User: How does this 74-residue minibinder sit on its target, bacterial 7,8-dihydroneopterin aldolase?

Target: MDKIFIRELALRCIIGIYPEERREKQDIVINVEMHVDLRKAGRSDDLNDTVDYKSIKKAILKLVENSGFQLIESLAEKIADIALANEKVQQVVVTIDKPGALRFAKASAVEITRKRS

Starting binder: GSEIRRVLRRMAGMTRDEAVAYLAGYSDREIDRLVRELEDLPDREQFTPAARLFERIFRERILDRYYRRPGRRR

Modelled complex:
Amino acid sequence: MDKIFIRELALRCIIGIYPEERREKQDIVINVEMHVDLRKAGRSDDLNDTVDYKSIKKAILKLVENSGFQLIESLAEKIADIALANEKVQQVVVTIDKPGALRFAKASAVEITRKRS
Amino acid sequence: GSEIRRVLRRMAGMTRDEAVAYLAGYSDREIDRLVRELEDLPDREQFTPAARLFERIFRERILDRYYRRPGRRR
Repeated sequence: MDKIFIRELALRCIIGIYPEERREKQDIVINVEMHVDLRKAGRSDDLNDTVDYKSIKKAILKLVENSGFQLIESLAEKIADIALANEKVQQVVVTIDKPGALRFAKASAVEITRKRS
Repeated sequence: GSEIRRVLRRMAGMTRDEAVAYLAGYSDREIDRLVRELEDLPDREQFTPAARLFERIFRERILDRYYRRPGRRR
């Protein structure tokens, strides 16, 4: 199936359980891979035939700004919900990297896959 | 009063290097607030050259930190 990507969406958010994490925003890097049939949009050149990924990015930004999740898993679930709210999105893969969360590691990260039910 | 509008007016016509130097005077908390304000602006104000330069610098700061983490060498 064809795919639309939002690559390396770099944001700052409140995330984690430690007191300093509750007070200070941390860097996160988000990747969103949406599985969508793009044939109609490619033939029509009509914005109404594709996924409005700018609107999805905007919704993700608002979610992150208003969030304070303890778990990156929880943030990833909400981002998947945003993508799947668009009827054209059949499946989404969400990856969130939290750099600097583990000693001697580049990042802790989750990747989730969710399908339209 | 939108502080992001004042910042964008000040950045109008700056080169990337000038804008980097200007924004270096802002704390992470102040930059986080400015990003929130930018996302609330009407679309016309979000797509100006100054607004795009601000967004570019913000994103570059995060990605530069990410790719320079210990255990990676370039």

Reply: The structures and binding outcomes here are all predictions from a modeled interface, not measurements.

The binder uses mainly helices 3 and 5. On helix 5, F58, I62 and L63 cover a strand surface formed by target A10, L11, R12, D27 and V29. Binder Y66 and Y67 hydrogen-bond to target D97 and E8, respectively. On helix 3, D28 and D32 form salt bridges with target R12, while binder R36 and E39 meet a target helix at E65 and L61.

Each mutant carries one or more swaps in the binder and is compared with the incumbent, the best design so far.

User: Does R29N with Y67N reduce the binder's hold on the target?

Reply: No, the predicted hold is about the same, so the incumbent stays. Binder R29 gives up its salt bridge to target E24, and the shorter N67 loses the hydrogen bond to target E8, only grazing K106. The bridge from binder E55 to target K57 also goes. These polar links seem to add little, perhaps because water competes for them.

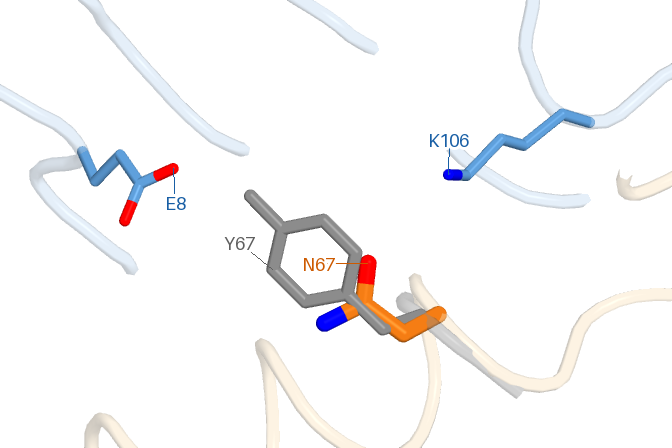
Y67N beside target E8 and K106, with the old side chain gray, the new one orange and target residues blue. Dashes in these pictures mark polar contacts in a single prediction; the text goes by what most predictions agree on, which may be fewer bonds.

User: What is the net effect of I62V with R69Q?

Reply: A net loss in predicted binding. In the incumbent, I62 nestles among target A10, L11, R12 and D27, and loop residue R69 rests on target P99. The mutant cannot be placed reliably. Valine may be too short to fill isoleucine's space, though either swap could be responsible.

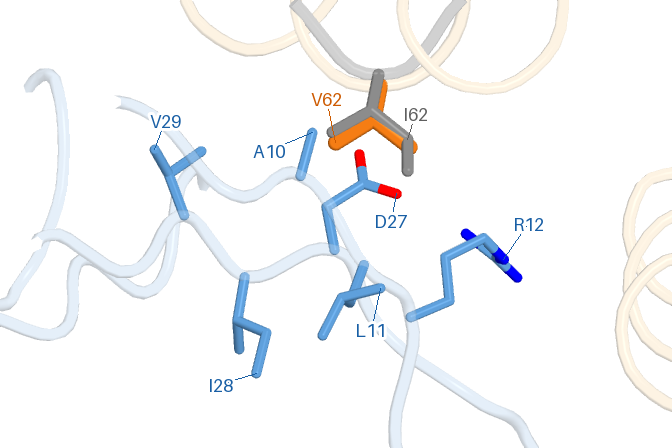
I62V among target A10, L11, R12 and D27.

User: Assume F58Y is introduced. Is binding predicted to drop?

Reply: No, it is predicted to stay level, and F58 is retained. On helix 5, phenylalanine lies against target L11 and R12. Tyrosine keeps the R12 contact and adds a hydrogen bond to its backbone, but loses the packing with L11. The gain and loss may cancel.

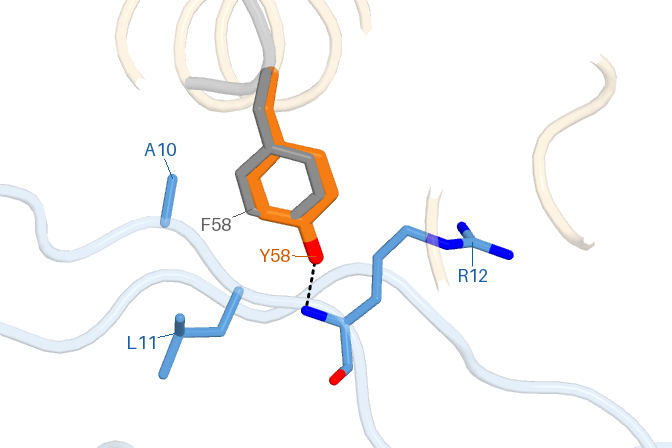
F58Y beside target A10, L11 and R12.

User: Does L63R strengthen the hold?

Reply: No, predicted binding gets weaker. Binder L63 covers target A10 and V29, and with arginine there, no dependable bound arrangement emerges. Those nonpolar side chains probably offer a charged group nothing in return for shedding its water.

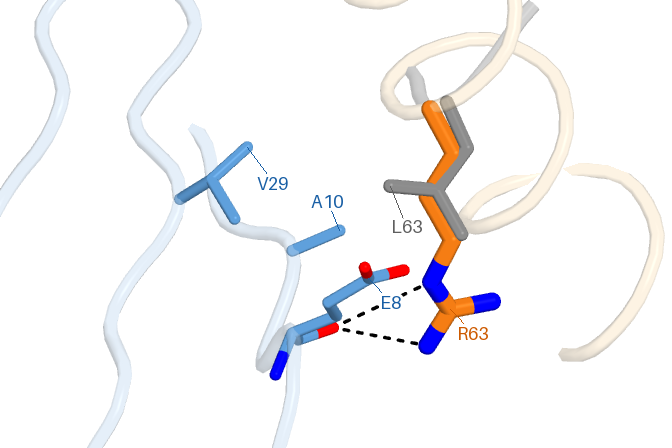
L63R near target E8, A10 and V29.

User: How does R59I with I62P compare with the incumbent in affinity?

Reply: It is predicted to fall far short. Binder R59 only brushes target E8 and A10 beforehand, whereas I62 sits in the middle of the strand patch. The mutant's placement is uncertain. Proline lacks the backbone NH used in helical hydrogen bonding and may distort helix 5, but its effect cannot be separated from that of R59I.

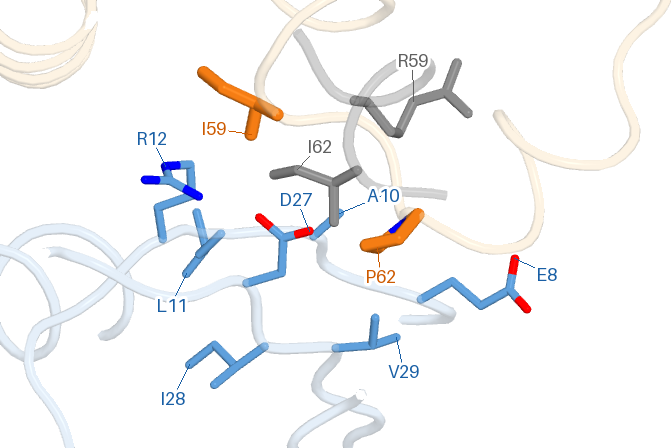
R59I and I62P overlaid on the incumbent's pose, near target E8, A10, R12 and D27.

User: Does R52E loosen the binder's grip?

Reply: No, the predicted grip becomes firmer, and this mutant is the new incumbent. Position 52, on helix 5, makes no lasting target contact with either side chain. Elsewhere, binder R59 now hydrogen-bonds to the backbone of target E8 and lies against A10, while binder E55 loses its bridge to target K57. The charge reversal may subtly reposition the helix or its side chains, but the contacts do not show how.

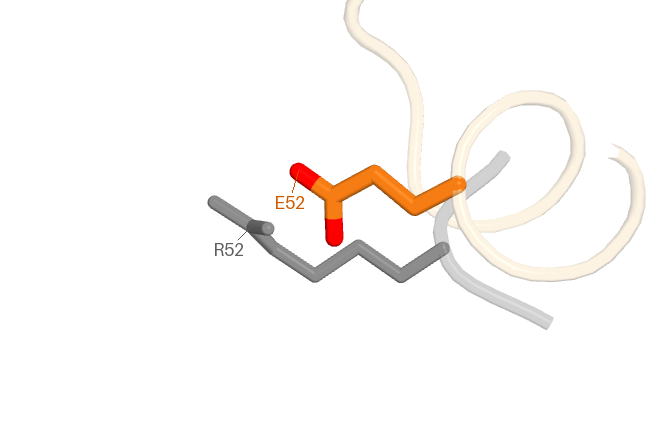
R52E, with no target residue near enough to draw.

User: What is the net effect of adding R59L?

Reply: A large loss in predicted binding. In the incumbent, R59 engages target E8 through both a backbone hydrogen bond and a salt bridge, and leans on A10. The mutant has no trustworthy docked position. Leucine can supply neither polar interaction, which may explain the loss.

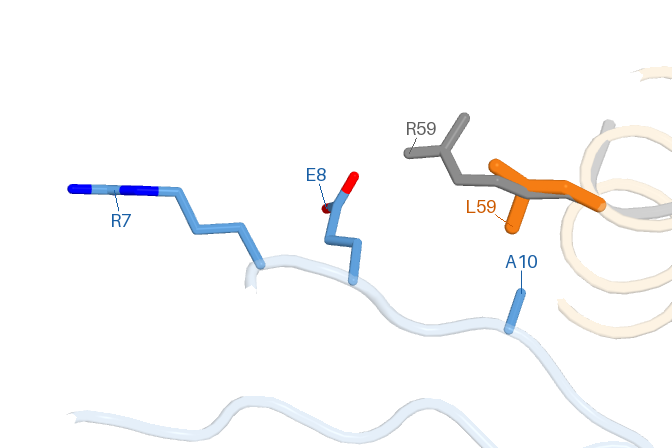
R59L overlaid on the incumbent's pose, beside target R7, E8 and A10.

User: Suppose D32E is made. Is binding expected to drop?

Reply: Yes, it is expected to drop sharply. On helix 3, D32 fits against target R12 and K25 and pairs its charge with R12. With glutamate, the complex is no longer modeled with confidence. The charge is unchanged, so the extra methylene probably carries the acid beyond where it fits.

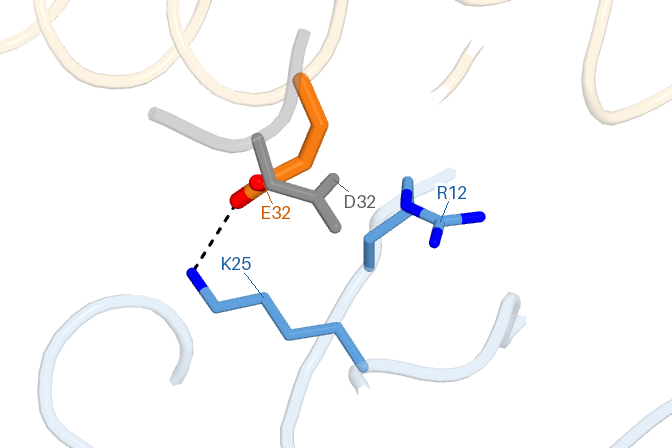
D32E beside target R12 and K25.

User: Does V35Y with I62T strengthen binding?

Reply: No, predicted binding gets much weaker. Binder V35, on helix 3, only skims target E65, while I62 is closely packed against the strands, and the mutant's contacts cannot be assigned. Threonine may be too small and polar for that spot, or tyrosine too bulky for its own. This pair leaves both possibilities open.

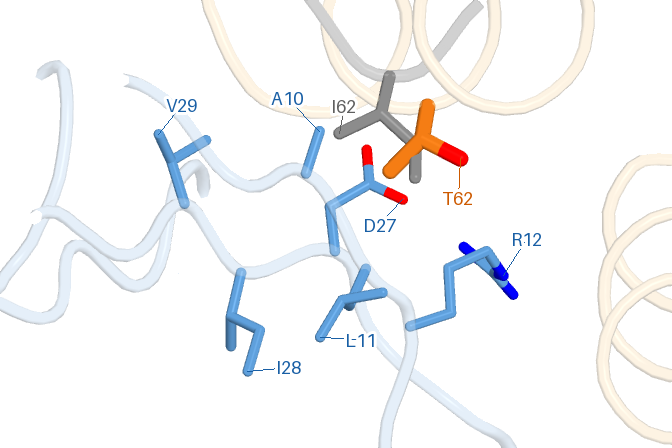
I62T overlaid on the incumbent's pose, among target A10, L11, R12 and D27.

User: How does E39L compare with the incumbent?

Reply: It outperforms it in predicted affinity and is carried forward with R52E. In the outgoing incumbent, E39 makes only glancing contact with target L61 and E65. Leucine settles against both, and binder R36 gains a hydrogen bond to the backbone of target E65. A nonpolar side chain likely suits L61 better, and it also removes a negative charge from beside E65.

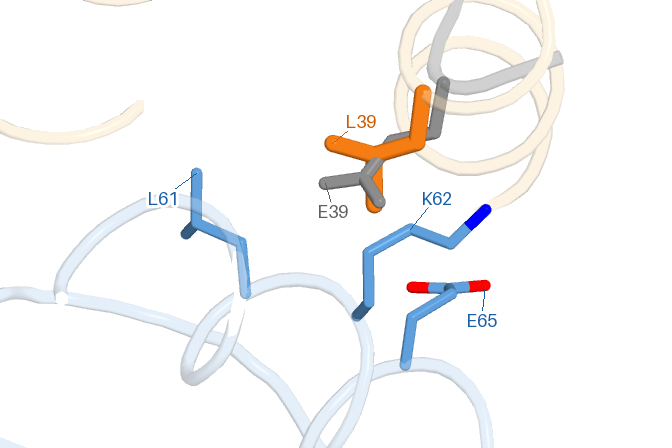
E39L facing target L61, K62 and E65.

User: Does R36A reduce the hold?

Reply: No, the computed hold is essentially unaffected, and the incumbent keeps R36. Alanine loses the salt bridge and backbone hydrogen bond to target E65 but still rests against it. Those bonds from helix 3 apparently contribute little overall.

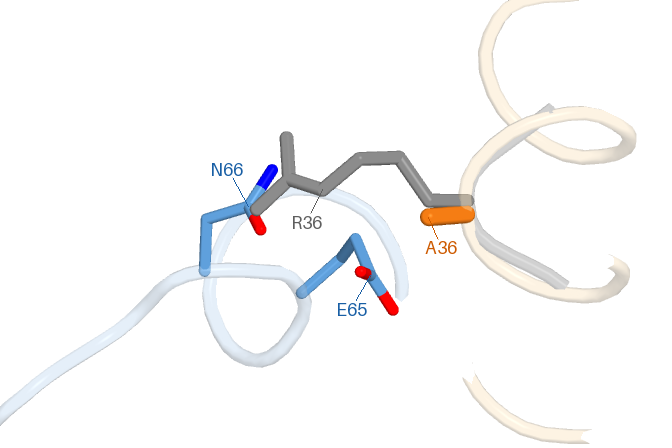
R36A beside target E65 and N66.

User: What is the net effect of combining M11L with R36A?

Reply: No net effect is predicted, so neither is adopted. Binder position 11, on helix 1, stays off the target as methionine or leucine. Binder A36 now hardly reaches target E65, which further suggests that the arginine's bonds are dispensable.

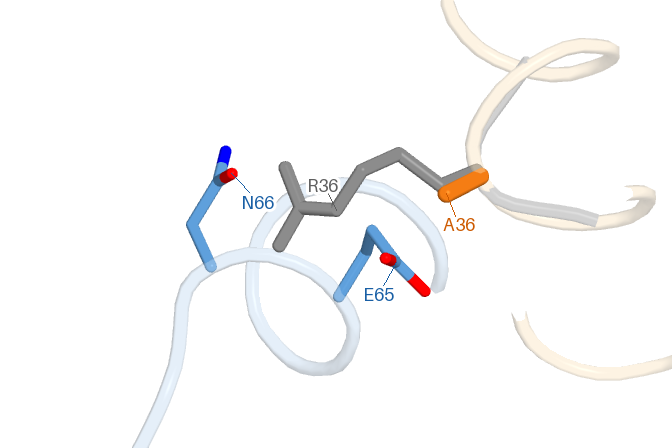
R36A in the double mutant, near target E65 and N66.

User: Assume V35E and I62V go in together. Is binding predicted to drop?

Reply: Yes, it is predicted to drop. Binder V62 still meets target A10, R12 and D27 but no longer L11, and binder E35 loses valine's faint contact with target E65. Binder D28 and L63 lose packing with target R12 and E8, respectively, although binder L39 gains packing and a backbone hydrogen bond with target K62. Both mutants containing I62V fare worse, suggesting that isoleucine's extra carbon matters, but neither isolates it.

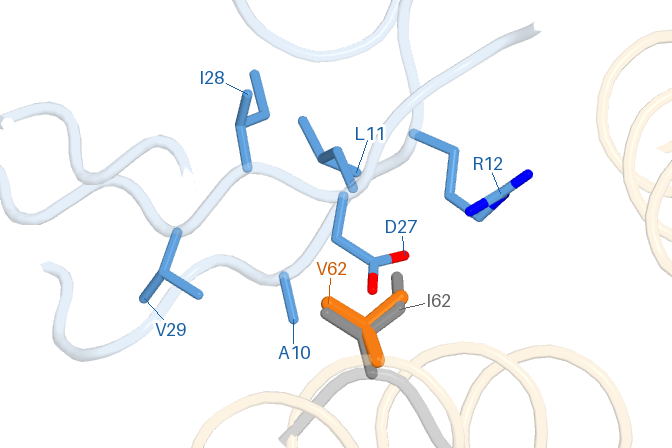
I62V facing target A10, L11, R12 and D27.

User: Does R59F tighten the hold?

Reply: No, modeled binding gets weaker. Phenylalanine forfeits arginine's hydrogen bond and salt bridge with target E8 and merely brushes A10. As with leucine, nonpolar bulk seems a poor substitute for a group that can bond to the target's backbone.

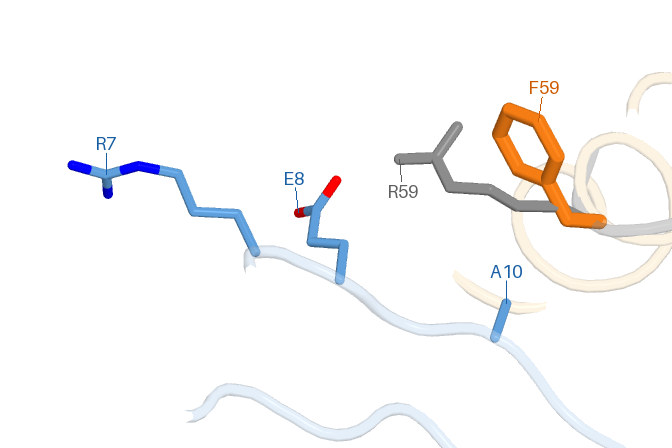
R59F near target R7, E8 and A10.

User: How does V35Y with R59L measure up to the incumbent?

Reply: Its predicted affinity falls far short. No credible bound pose remains to compare with binder V35's light touch on target E65 or binder R59's bonds to target E8. R59L alone causes a large predicted loss in an earlier incumbent, so it may suffice here, and the role of V35Y stays unknown.

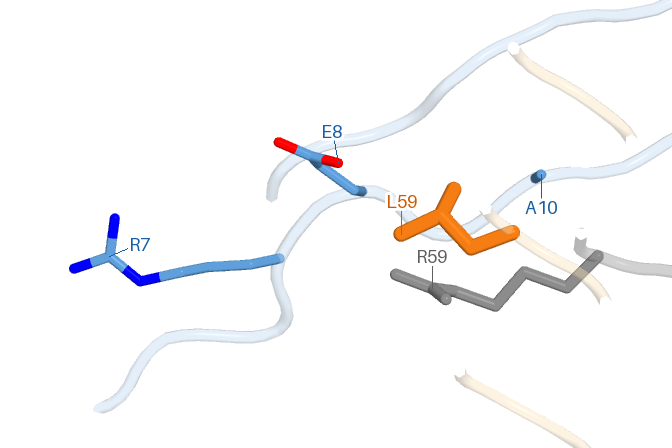
R59L beside target R7, E8 and A10.

User: Does F47D with I57A weaken the hold?

Reply: No, the predicted hold becomes firmer, and both swaps join the incumbent. On helix 4, F47 has no persistent target contact, whereas D47 forms a salt bridge with target K58. Position 57, on helix 5, stays clear of the target before and after. Binder D28 and E55 also regain their bridges to target R12 and K57. An acid plausibly suits this lysine-rich target helix, but the credit cannot be divided between the swaps.

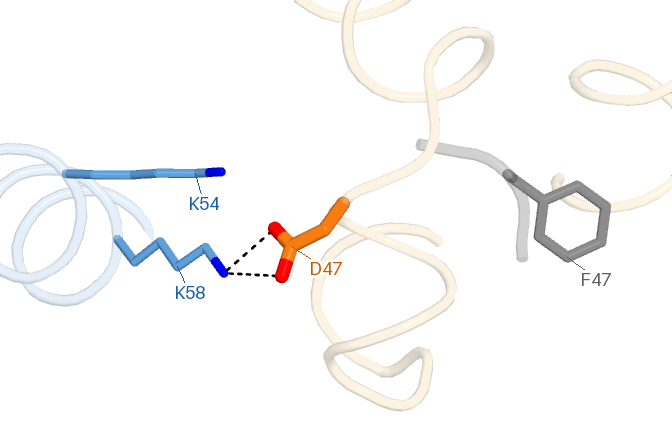
F47D near target K54 and K58, with the old binder overlaid on the new pose.

User: What is the net effect of T48S with G71P?

Reply: Predicted binding is about unchanged, and the incumbent stands. Both positions lie in binder loops, and neither engages the target steadily with its old or new residue. These loops presumably have room for a smaller side chain and a stiffer backbone.

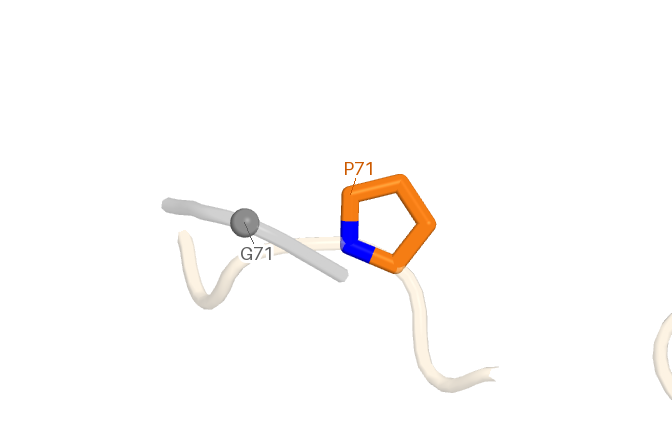
G71P, with the old binder overlaid on the new pose and no target residue near enough to draw.

User: Suppose R59Q is introduced. Is binding expected to drop?

Reply: No, it is expected to stay level, so R59 remains. Glutamine gives up the salt bridge and backbone hydrogen bond to target E8, but keeps the packing against target A10 and hydrogen-bonds to that residue's backbone instead. Set beside the losses with leucine and phenylalanine, this suggests that bonding to the backbone matters more here than positive charge.

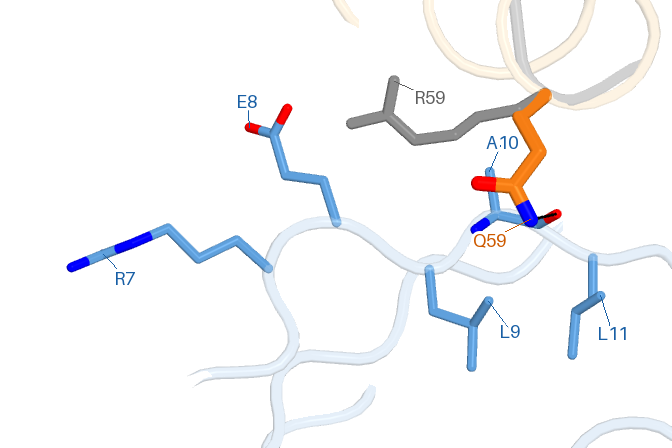
R59Q beside target E8, L9, A10 and L11.

User: Which design comes out best, and what does this target want from a binder?

Reply: The best carries E39L, F47D, R52E and I57A, and is predicted to bind far better than the start, with a confidently modeled interface.

Final binder: GSEIRRVLRRMAGMTRDEAVAYLAGYSDREIDRLVRELLDLPDREQDTPAAELFERAFRERILDRYYRRPGRRR

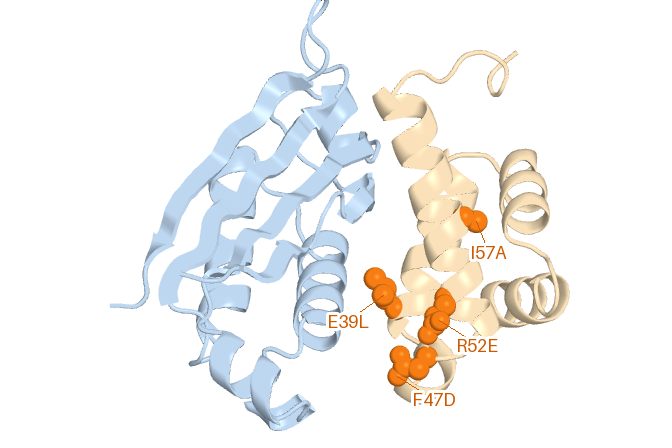
The final complex, with the target pale blue, the binder pale orange and side chains that differ from the start as orange spheres.

The predictions favor nonpolar packing from helix 5 onto the target's strands around A10, L11 and V29. That means isoleucine at binder position 62, leucine at 63, and either phenylalanine or tyrosine at 58. Beside them, position 59 does best with a hydrogen-bond donor that reaches the target's backbone, such as arginine or glutamine. Binder Y66 also sits against target V29, D97, P99 and K106, though no swap tests it.

On helix 3, they favor aspartate at 32, joining binder D28 against target R12, and leucine at 39 against target L61. Acids at binder 47 and 55 face target K58 and K57, though their individual worth is unresolved, and binder E52 appears to help indirectly. The polar contacts of binder 29, 36 and 67 look replaceable.

The predictions argue against lengthening binder D32, putting arginine at 63, or making 59 nonpolar. Every mutant with valine, threonine or proline at 62 also loses predicted binding, always alongside another swap, so keeping isoleucine is the safer choice.